# Designing an antibody Fv against phage tail protein I

The starting design is an antibody Fv modelled against phage tail protein I from an Acidobacteriota bacterium, possibly a single domain of that protein.

Target: MSTELDRLYRGPDPGELPFGGVGTIILDAVCREPAPEVLERVRSVLSVVATKTRSTWPSDTEWQELLPPWFSAKLRVYTQAESDEIMARRRRKGWFEIPWDYGSWLDGIKERVWQWWRADIDGPYLRIELALESWPYSVGALEYLIKAAGARTVSVKE

Starting design: VH: QVQLVQSGAEVKKPGSSVKVSCKASGGTSSIYADSWVRQAPGQGLEWMGGIIPKFGTANYAQKFQGRVTITADESTSTAYMELSSLRSEDTAVYYCARLEFSRKTGRIISTVWGQGTLVTVSS VL: AIRMTQSPSSVSASVGDRVTITCRASQGFSEFSAWYQQKPGRAPKLLISTNGSLQSGVPSRFSGGGSGRGFTLTISSLQLEDFATYYCQQFSSGRETFGQGTKVEIK

Binder residues carry H: for the heavy chain or L: for the light chain, and target residues have no prefix. Numbering runs sequentially along each chain, without an antibody numbering scheme.

All three heavy-chain CDRs gather around a target loop containing Trp135, Pro136 and Tyr137. H:Ile31, H:Ile52, H:Phe55, H:Phe101 and H:Arg103 touch the tryptophan, while the CDR-H3 backbone hydrogen-bonds to Tyr137. The light chain reaches Pro136 through L:Phe91 and meets the helical residue Asp107 through L:Phe29 and L:Arg69.

Every structure and effect here comes from comparing computed predictions, and none is measured. Each round is judged against the parent sequence, meaning the best design up to that point.

## Round 1

Problem: Is L:p.Gly94Tyr predicted to strengthen the binder's hold on the target?

Solution: Yes, predicted binding strengthens, and the substitution is kept. The CDR-L3 glycine has no consistent partner, whereas tyrosine rests against Val113 and hydrogen-bonds to Glu133. A ring with a polar tip plausibly suits this mixed surface. The gain comes despite the loss of light-chain framework contacts with Met87 and Arg91 and of the H:Thr105 backbone bond to Tyr137.

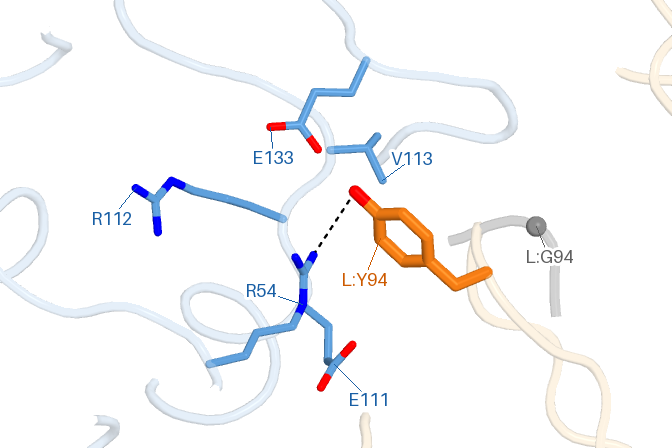
L:p.Gly94Tyr near Val113 and Glu133, with the old residue in gray, the new in orange and target residues in blue. Only one of the repeated predictions is pictured each time, with dashes for its possible hydrogen bonds; some don't hold up in repeat predictions, and the text doesn't count them.

## Round 2

Problem: Should we expect H:p.Ile52Val to bind worse than the parent sequence?

Solution: Yes, far worse, so isoleucine stays. In CDR-H2 it lies against Trp135. Valine is only one carbon smaller, yet the variant has no reliably predicted placement. A close hydrophobic fit may matter here, although the contacts cannot explain so large a drop.

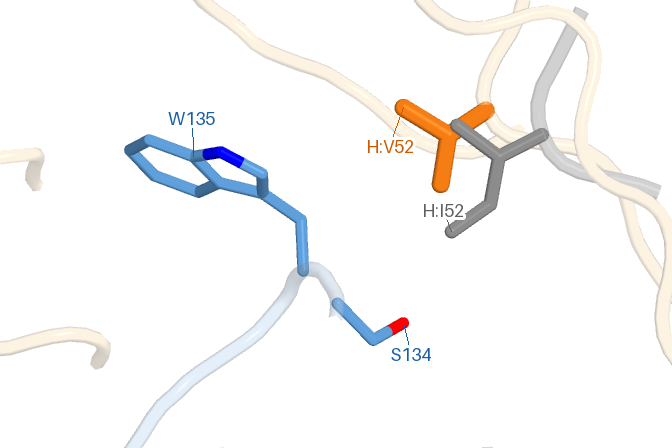
H:p.Ile52Val beside Ser134 and Trp135.

## Round 3

Problem: We need a binder at least as good as the parent sequence. Does H:p.Phe101Leu clear that bar?

Solution: No, it is predicted to fall far short and is discarded. This CDR-H3 phenylalanine touches Trp135 and Pro136, and with leucine the complex becomes uncertain. Tryptophan and proline both pair well with aromatic faces, so the flat ring probably supplies something that hydrophobicity alone does not.

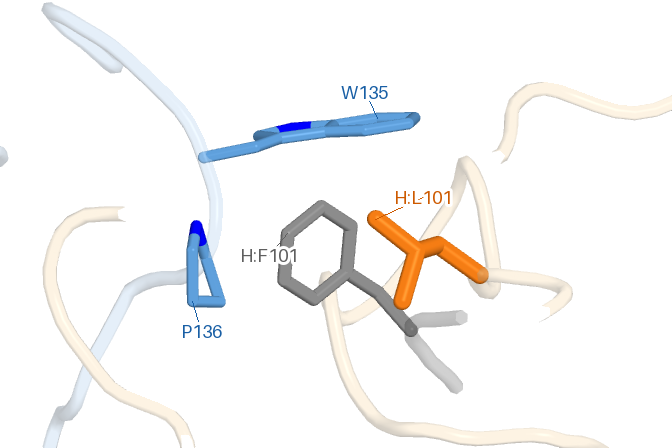
H:p.Phe101Leu beside Trp135 and Pro136.

## Round 4

Problem: Does H:p.Phe55Asp tighten the predicted grip on the target?

Solution: No, predicted binding weakens, and phenylalanine remains. Its CDR-H2 ring covers Val22 and Trp135, while aspartate only grazes Ser134. H:Phe101 also loses Trp135, and L:Phe32 loses Pro136. A short, charged side chain seems a poor replacement on this nonpolar patch.

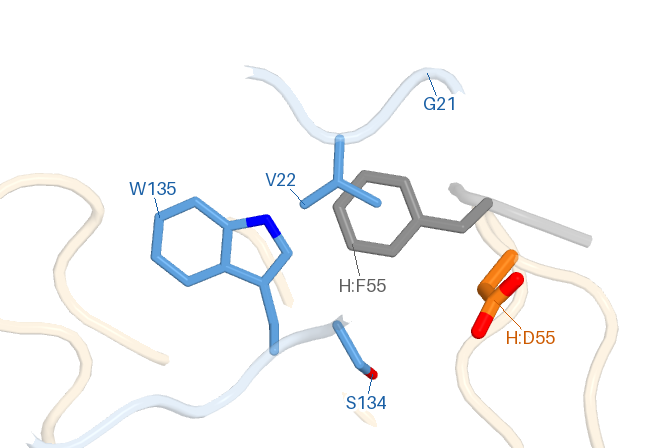
H:p.Phe55Asp near Val22, Ser134 and Trp135.

## Round 5

Problem: In deciding what to keep, should we expect weaker binding from L:p.Gly28Ile?

Solution: No, it is predicted to bind about as well, and the parent sequence stands. The CDR-L1 glycine hydrogen-bonds to Asp107 through its backbone, whereas isoleucine just brushes that residue. Apparently there is room for a side chain, and this bond is dispensable.

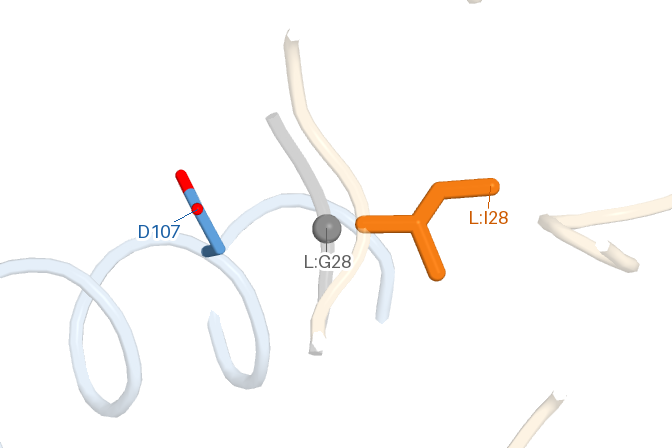
L:p.Gly28Ile beside Asp107.

## Round 6

Problem: Does L:p.Phe32Leu at least equal the parent sequence?

Solution: Yes, it surpasses it in the prediction and is carried forward. In CDR-L1, phenylalanine touches Pro136, Tyr137 and Ser138, and leucine gives up the proline. Elsewhere, L:Arg24 forms a salt bridge with Asp84 and L:Glu31 bonds to the Gly140 backbone, while H:Lys104 loses its salt bridge with Glu158. The smaller side chain may let the light chain settle more comfortably.

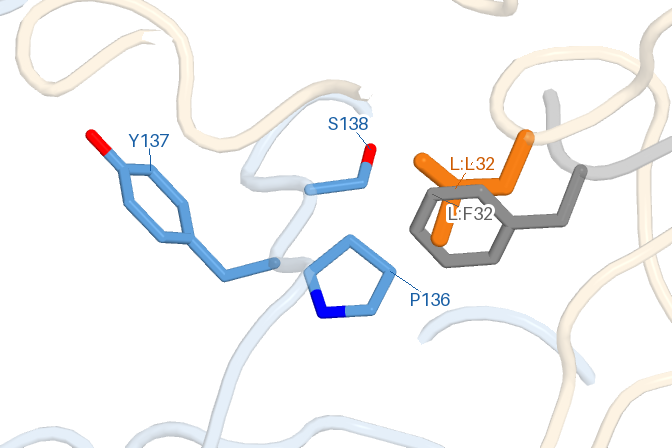
L:p.Phe32Leu against Pro136, Tyr137 and Ser138.

## Round 7

Problem: Is L:p.Phe29Tyr + L:p.Ser92Arg + L:p.Tyr94Thr predicted to strengthen binding?

Solution: No, predicted binding stays roughly where it was, and none of these is adopted. L:Tyr29 trades contact with Gly108 for a backbone hydrogen bond to Asp107. Where L:Ser92 skims Glu111, arginine forms a salt bridge with Asp107, but L:Arg69 loses its own. L:Thr94 gives up the tyrosine's packing and its bond to Glu133, leaving only faint contacts. Gains and losses may cancel, but the individual effects cannot be separated.

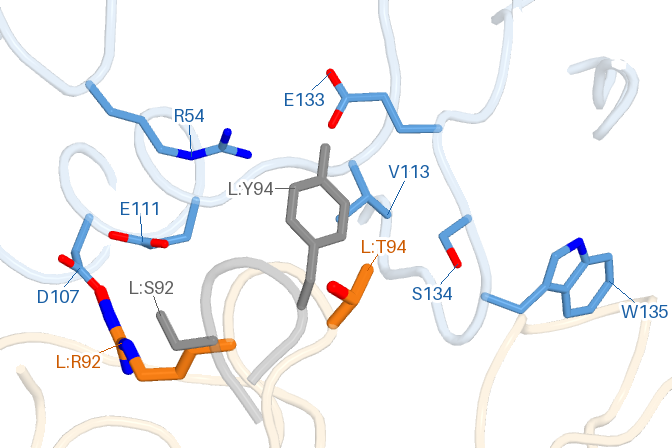
L:p.Ser92Arg + L:p.Tyr94Thr near Asp107, Glu111, Val113 and Glu133.

## Round 8

Problem: Is H:p.Ile31Glu expected to bind worse than the parent sequence?

Solution: Yes, far worse, and this variant is set aside. Both side chains lie against Trp135 from CDR-H1. L:Ser93 gains a hydrogen bond to the Glu111 backbone, and the L:Gly66 backbone loses one to Arg90. A charge beside the tryptophan could be costly in this sequence context, but these modest changes do not account for the size of the fall.

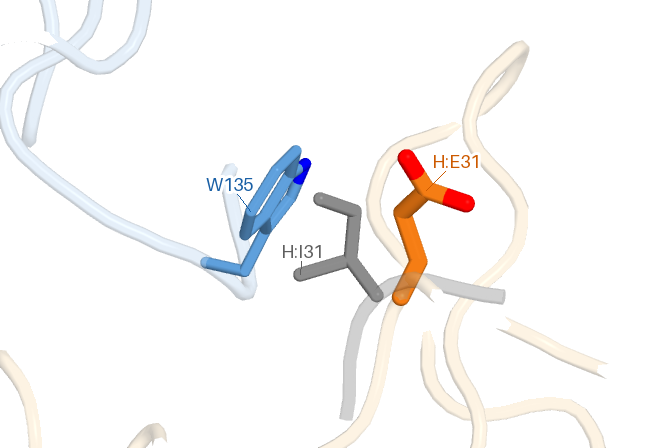
H:p.Ile31Glu beside Trp135.

## Round 9

Problem: If the parent sequence sets the bar, does H:p.Gly106Asn reach it?

Solution: No, its predicted binding falls far below, so glycine stays. This CDR-H3 residue pairs backbone to backbone with Tyr137, and the asparagine variant yields no dependable complex. Glycine permits close approach and unusual backbone angles, either of which this pairing may need.

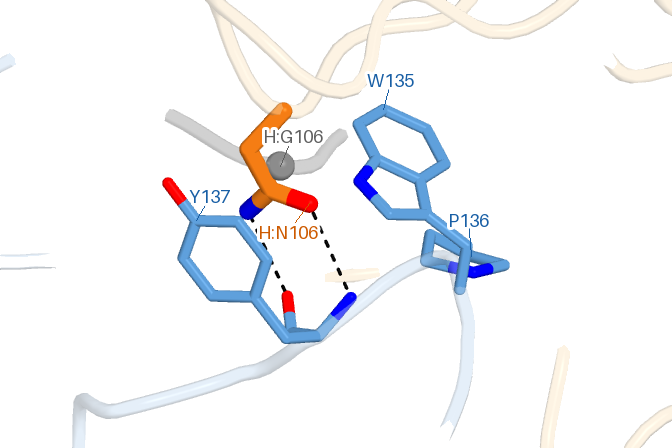
H:p.Gly106Asn near Trp135, Pro136 and Tyr137.

## Round 10

Problem: Does L:p.Gln27Asn give a stronger predicted hold?

Solution: No, the prediction is about the same, and glutamine is retained. The shorter CDR-L1 amide keeps the hydrogen bond to Glu111 and also touches Asp107. New polar links form with Asp60, Ser104 and Glu111, while the L:Arg24 salt bridge with Asp84 disappears. Either amide seems adequate, and extra contacts need not mean improvement.

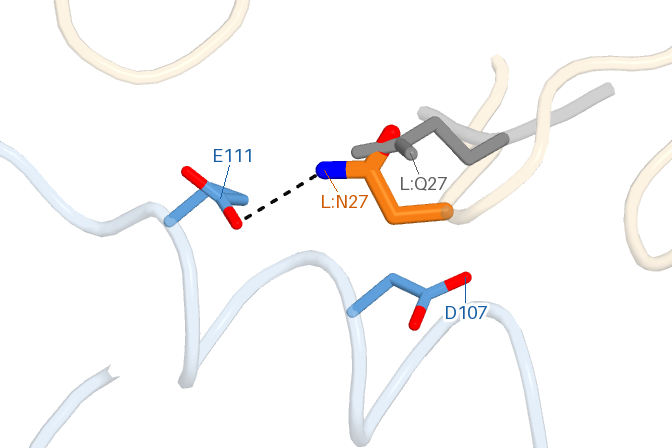
L:p.Gln27Asn beside Asp107 and Glu111.

## Round 11

Problem: Should we anticipate poorer binding from L:p.Gly28Pro than from the parent sequence?

Solution: Yes, it is predicted to be worse and is dropped. Proline replaces the backbone bond to Asp107 with packing against Gly103, Ser104 and Asp107, and neighbouring L:Phe29 loses Gly108. Isoleucine also lacks that bond without penalty, so proline's constraint on the loop is the likelier cause.

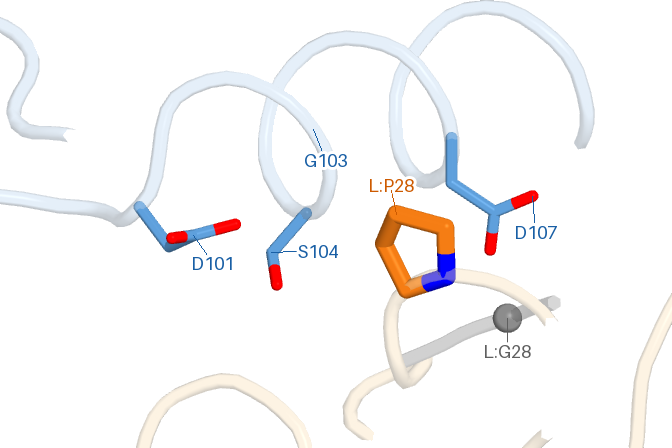
L:p.Gly28Pro near Gly103, Ser104 and Asp107.

## Round 12

Problem: We want nothing weaker than the parent sequence. Does L:p.Ser92Thr qualify?

Solution: Yes, it is predicted to bind better and joins the parent sequence. Serine in CDR-L3 makes only glancing contact with Glu111, whereas threonine sits against it. The added methyl group plausibly fills a small gap, even though L:Glu31 loses its bond to the Gly140 backbone.

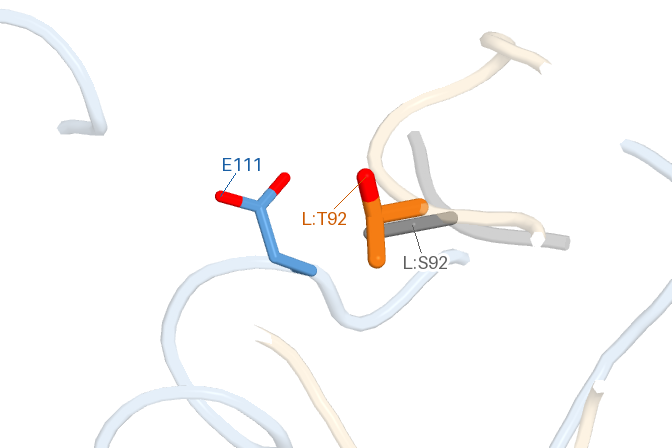
L:p.Ser92Thr beside Glu111.

## Round 13

Problem: Is H:p.Ile31Glu + H:p.Lys54Asn + L:p.Ser93Gly predicted to hold the target more firmly?

Solution: Yes, predicted binding strengthens, and all three are kept. H:Glu31 touches Trp135 as isoleucine does, and neither residue at H:54 has a lasting target contact. L:Gly93 gives up the serine's hydrogen bonds to Arg54 and Glu111. Meanwhile H:Phe55 moves from Val22 and Trp135 to Gly20, H:Ile52 gains Ser134, and H:Arg103 bonds to the Val22 backbone.

This rearrangement may underlie the gain, but no single substitution can take the credit. H:p.Ile31Glu alone fares far worse in round 8, so its effect appears to depend on the rest of the sequence.

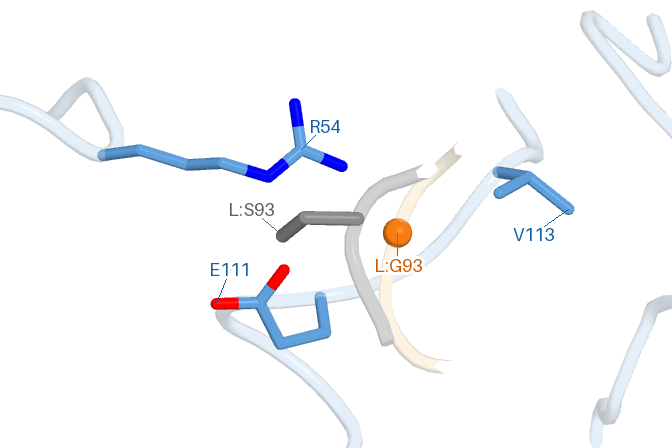
L:p.Ser93Gly near Arg54, Glu111 and Val113.

## Round 14

Problem: Would H:p.Ile52Tyr be expected to bind less well than the parent sequence?

Solution: Yes, it is predicted to be worse, so isoleucine remains. Isoleucine nestles against Val22, Ser134 and Trp135, whereas tyrosine meets Pro136 and the binder shifts. H:Pro53 and H:Asn54 pick up the vacated partners, but H:Phe55 loses Gly20 and Gly21, and H:Arg103 loses the Thr24 backbone. Together with the valine result, this suggests a site sensitive to size in both directions.

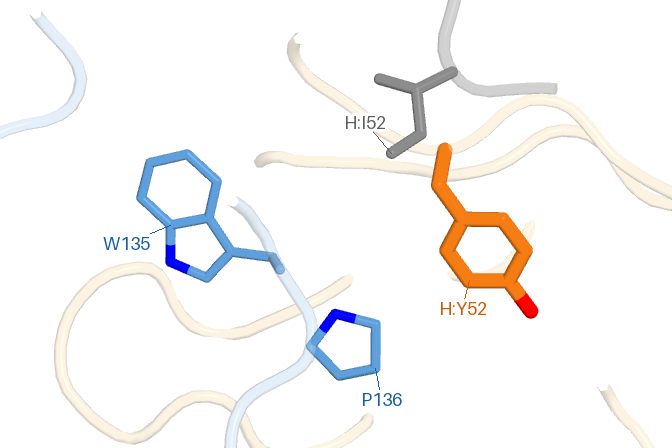
H:p.Ile52Tyr near Trp135 and Pro136.

## Round 15

Problem: Does H:p.Gly106Met meet the standard of the parent sequence?

Solution: No, it is predicted to miss by a wide margin and is rejected. Glycine bonds to the Tyr137 backbone, while the methionine variant cannot be placed with confidence. Polar asparagine and nonpolar methionine fare alike, which points to space or backbone geometry as the limit.

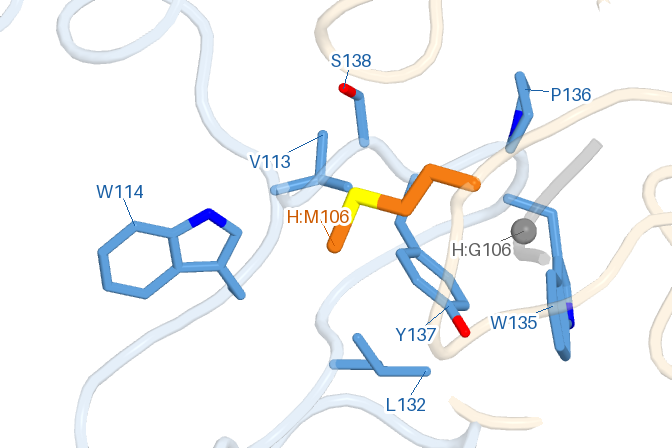
H:p.Gly106Met near Trp135, Pro136 and Tyr137.

## The resulting design

The best design comes from round 13 and carries H:p.Ile31Glu + H:p.Lys54Asn + L:p.Phe32Leu + L:p.Ser92Thr + L:p.Ser93Gly + L:p.Gly94Tyr. It is predicted to bind far better than the start, with a confidently modelled interface.

Final design: VH: QVQLVQSGAEVKKPGSSVKVSCKASGGTSSEYADSWVRQAPGQGLEWMGGIIPNFGTANYAQKFQGRVTITADESTSTAYMELSSLRSEDTAVYYCARLEFSRKTGRIISTVWGQGTLVTVSS VL: AIRMTQSPSSVSASVGDRVTITCRASQGFSELSAWYQQKPGRAPKLLISTNGSLQSGVPSRFSGGGSGRGFTLTISSLQLEDFATYYCQQFTGYRETFGQGTKVEIK

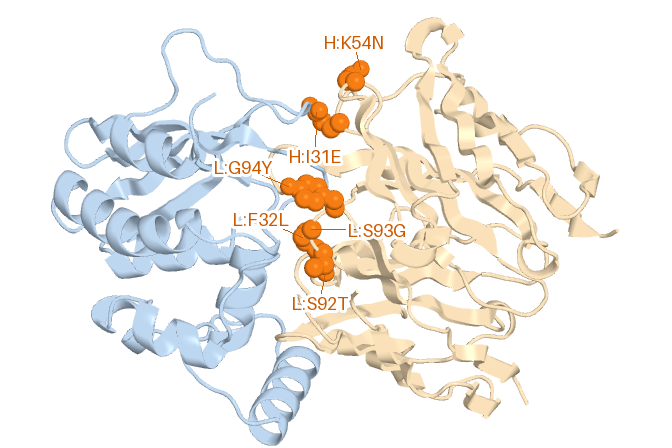
The final complex, with the target in pale blue, the binder in pale orange and side chains that differ from the start as orange spheres.

## What this target wants

The predictions favor a close fit around the loop from Glu133 to Ser138. That means a medium-sized hydrophobic isoleucine at H:52, an aromatic ring at H:101, and glycine at H:106 to pair with the Tyr137 backbone. Phenylalanine is preferred to aspartate at H:55.

On the light chain, they favor tyrosine at L:94 reaching Val113 and Glu133, the smaller leucine at L:32, and threonine at L:92 against Glu111. Salt bridges from L:Arg24 to Asp84 and L:Arg69 to Asp107 complete the modelled interface, though neither arginine is tested directly. L:27 accepts either amide, and L:28 tolerates isoleucine.

The predictions argue against shrinking or enlarging H:Ile52, removing the rings at H:55 or H:101, adding a side chain at H:106, and placing proline at L:28. Glutamate at H:31 is supported only in the combination where it succeeds.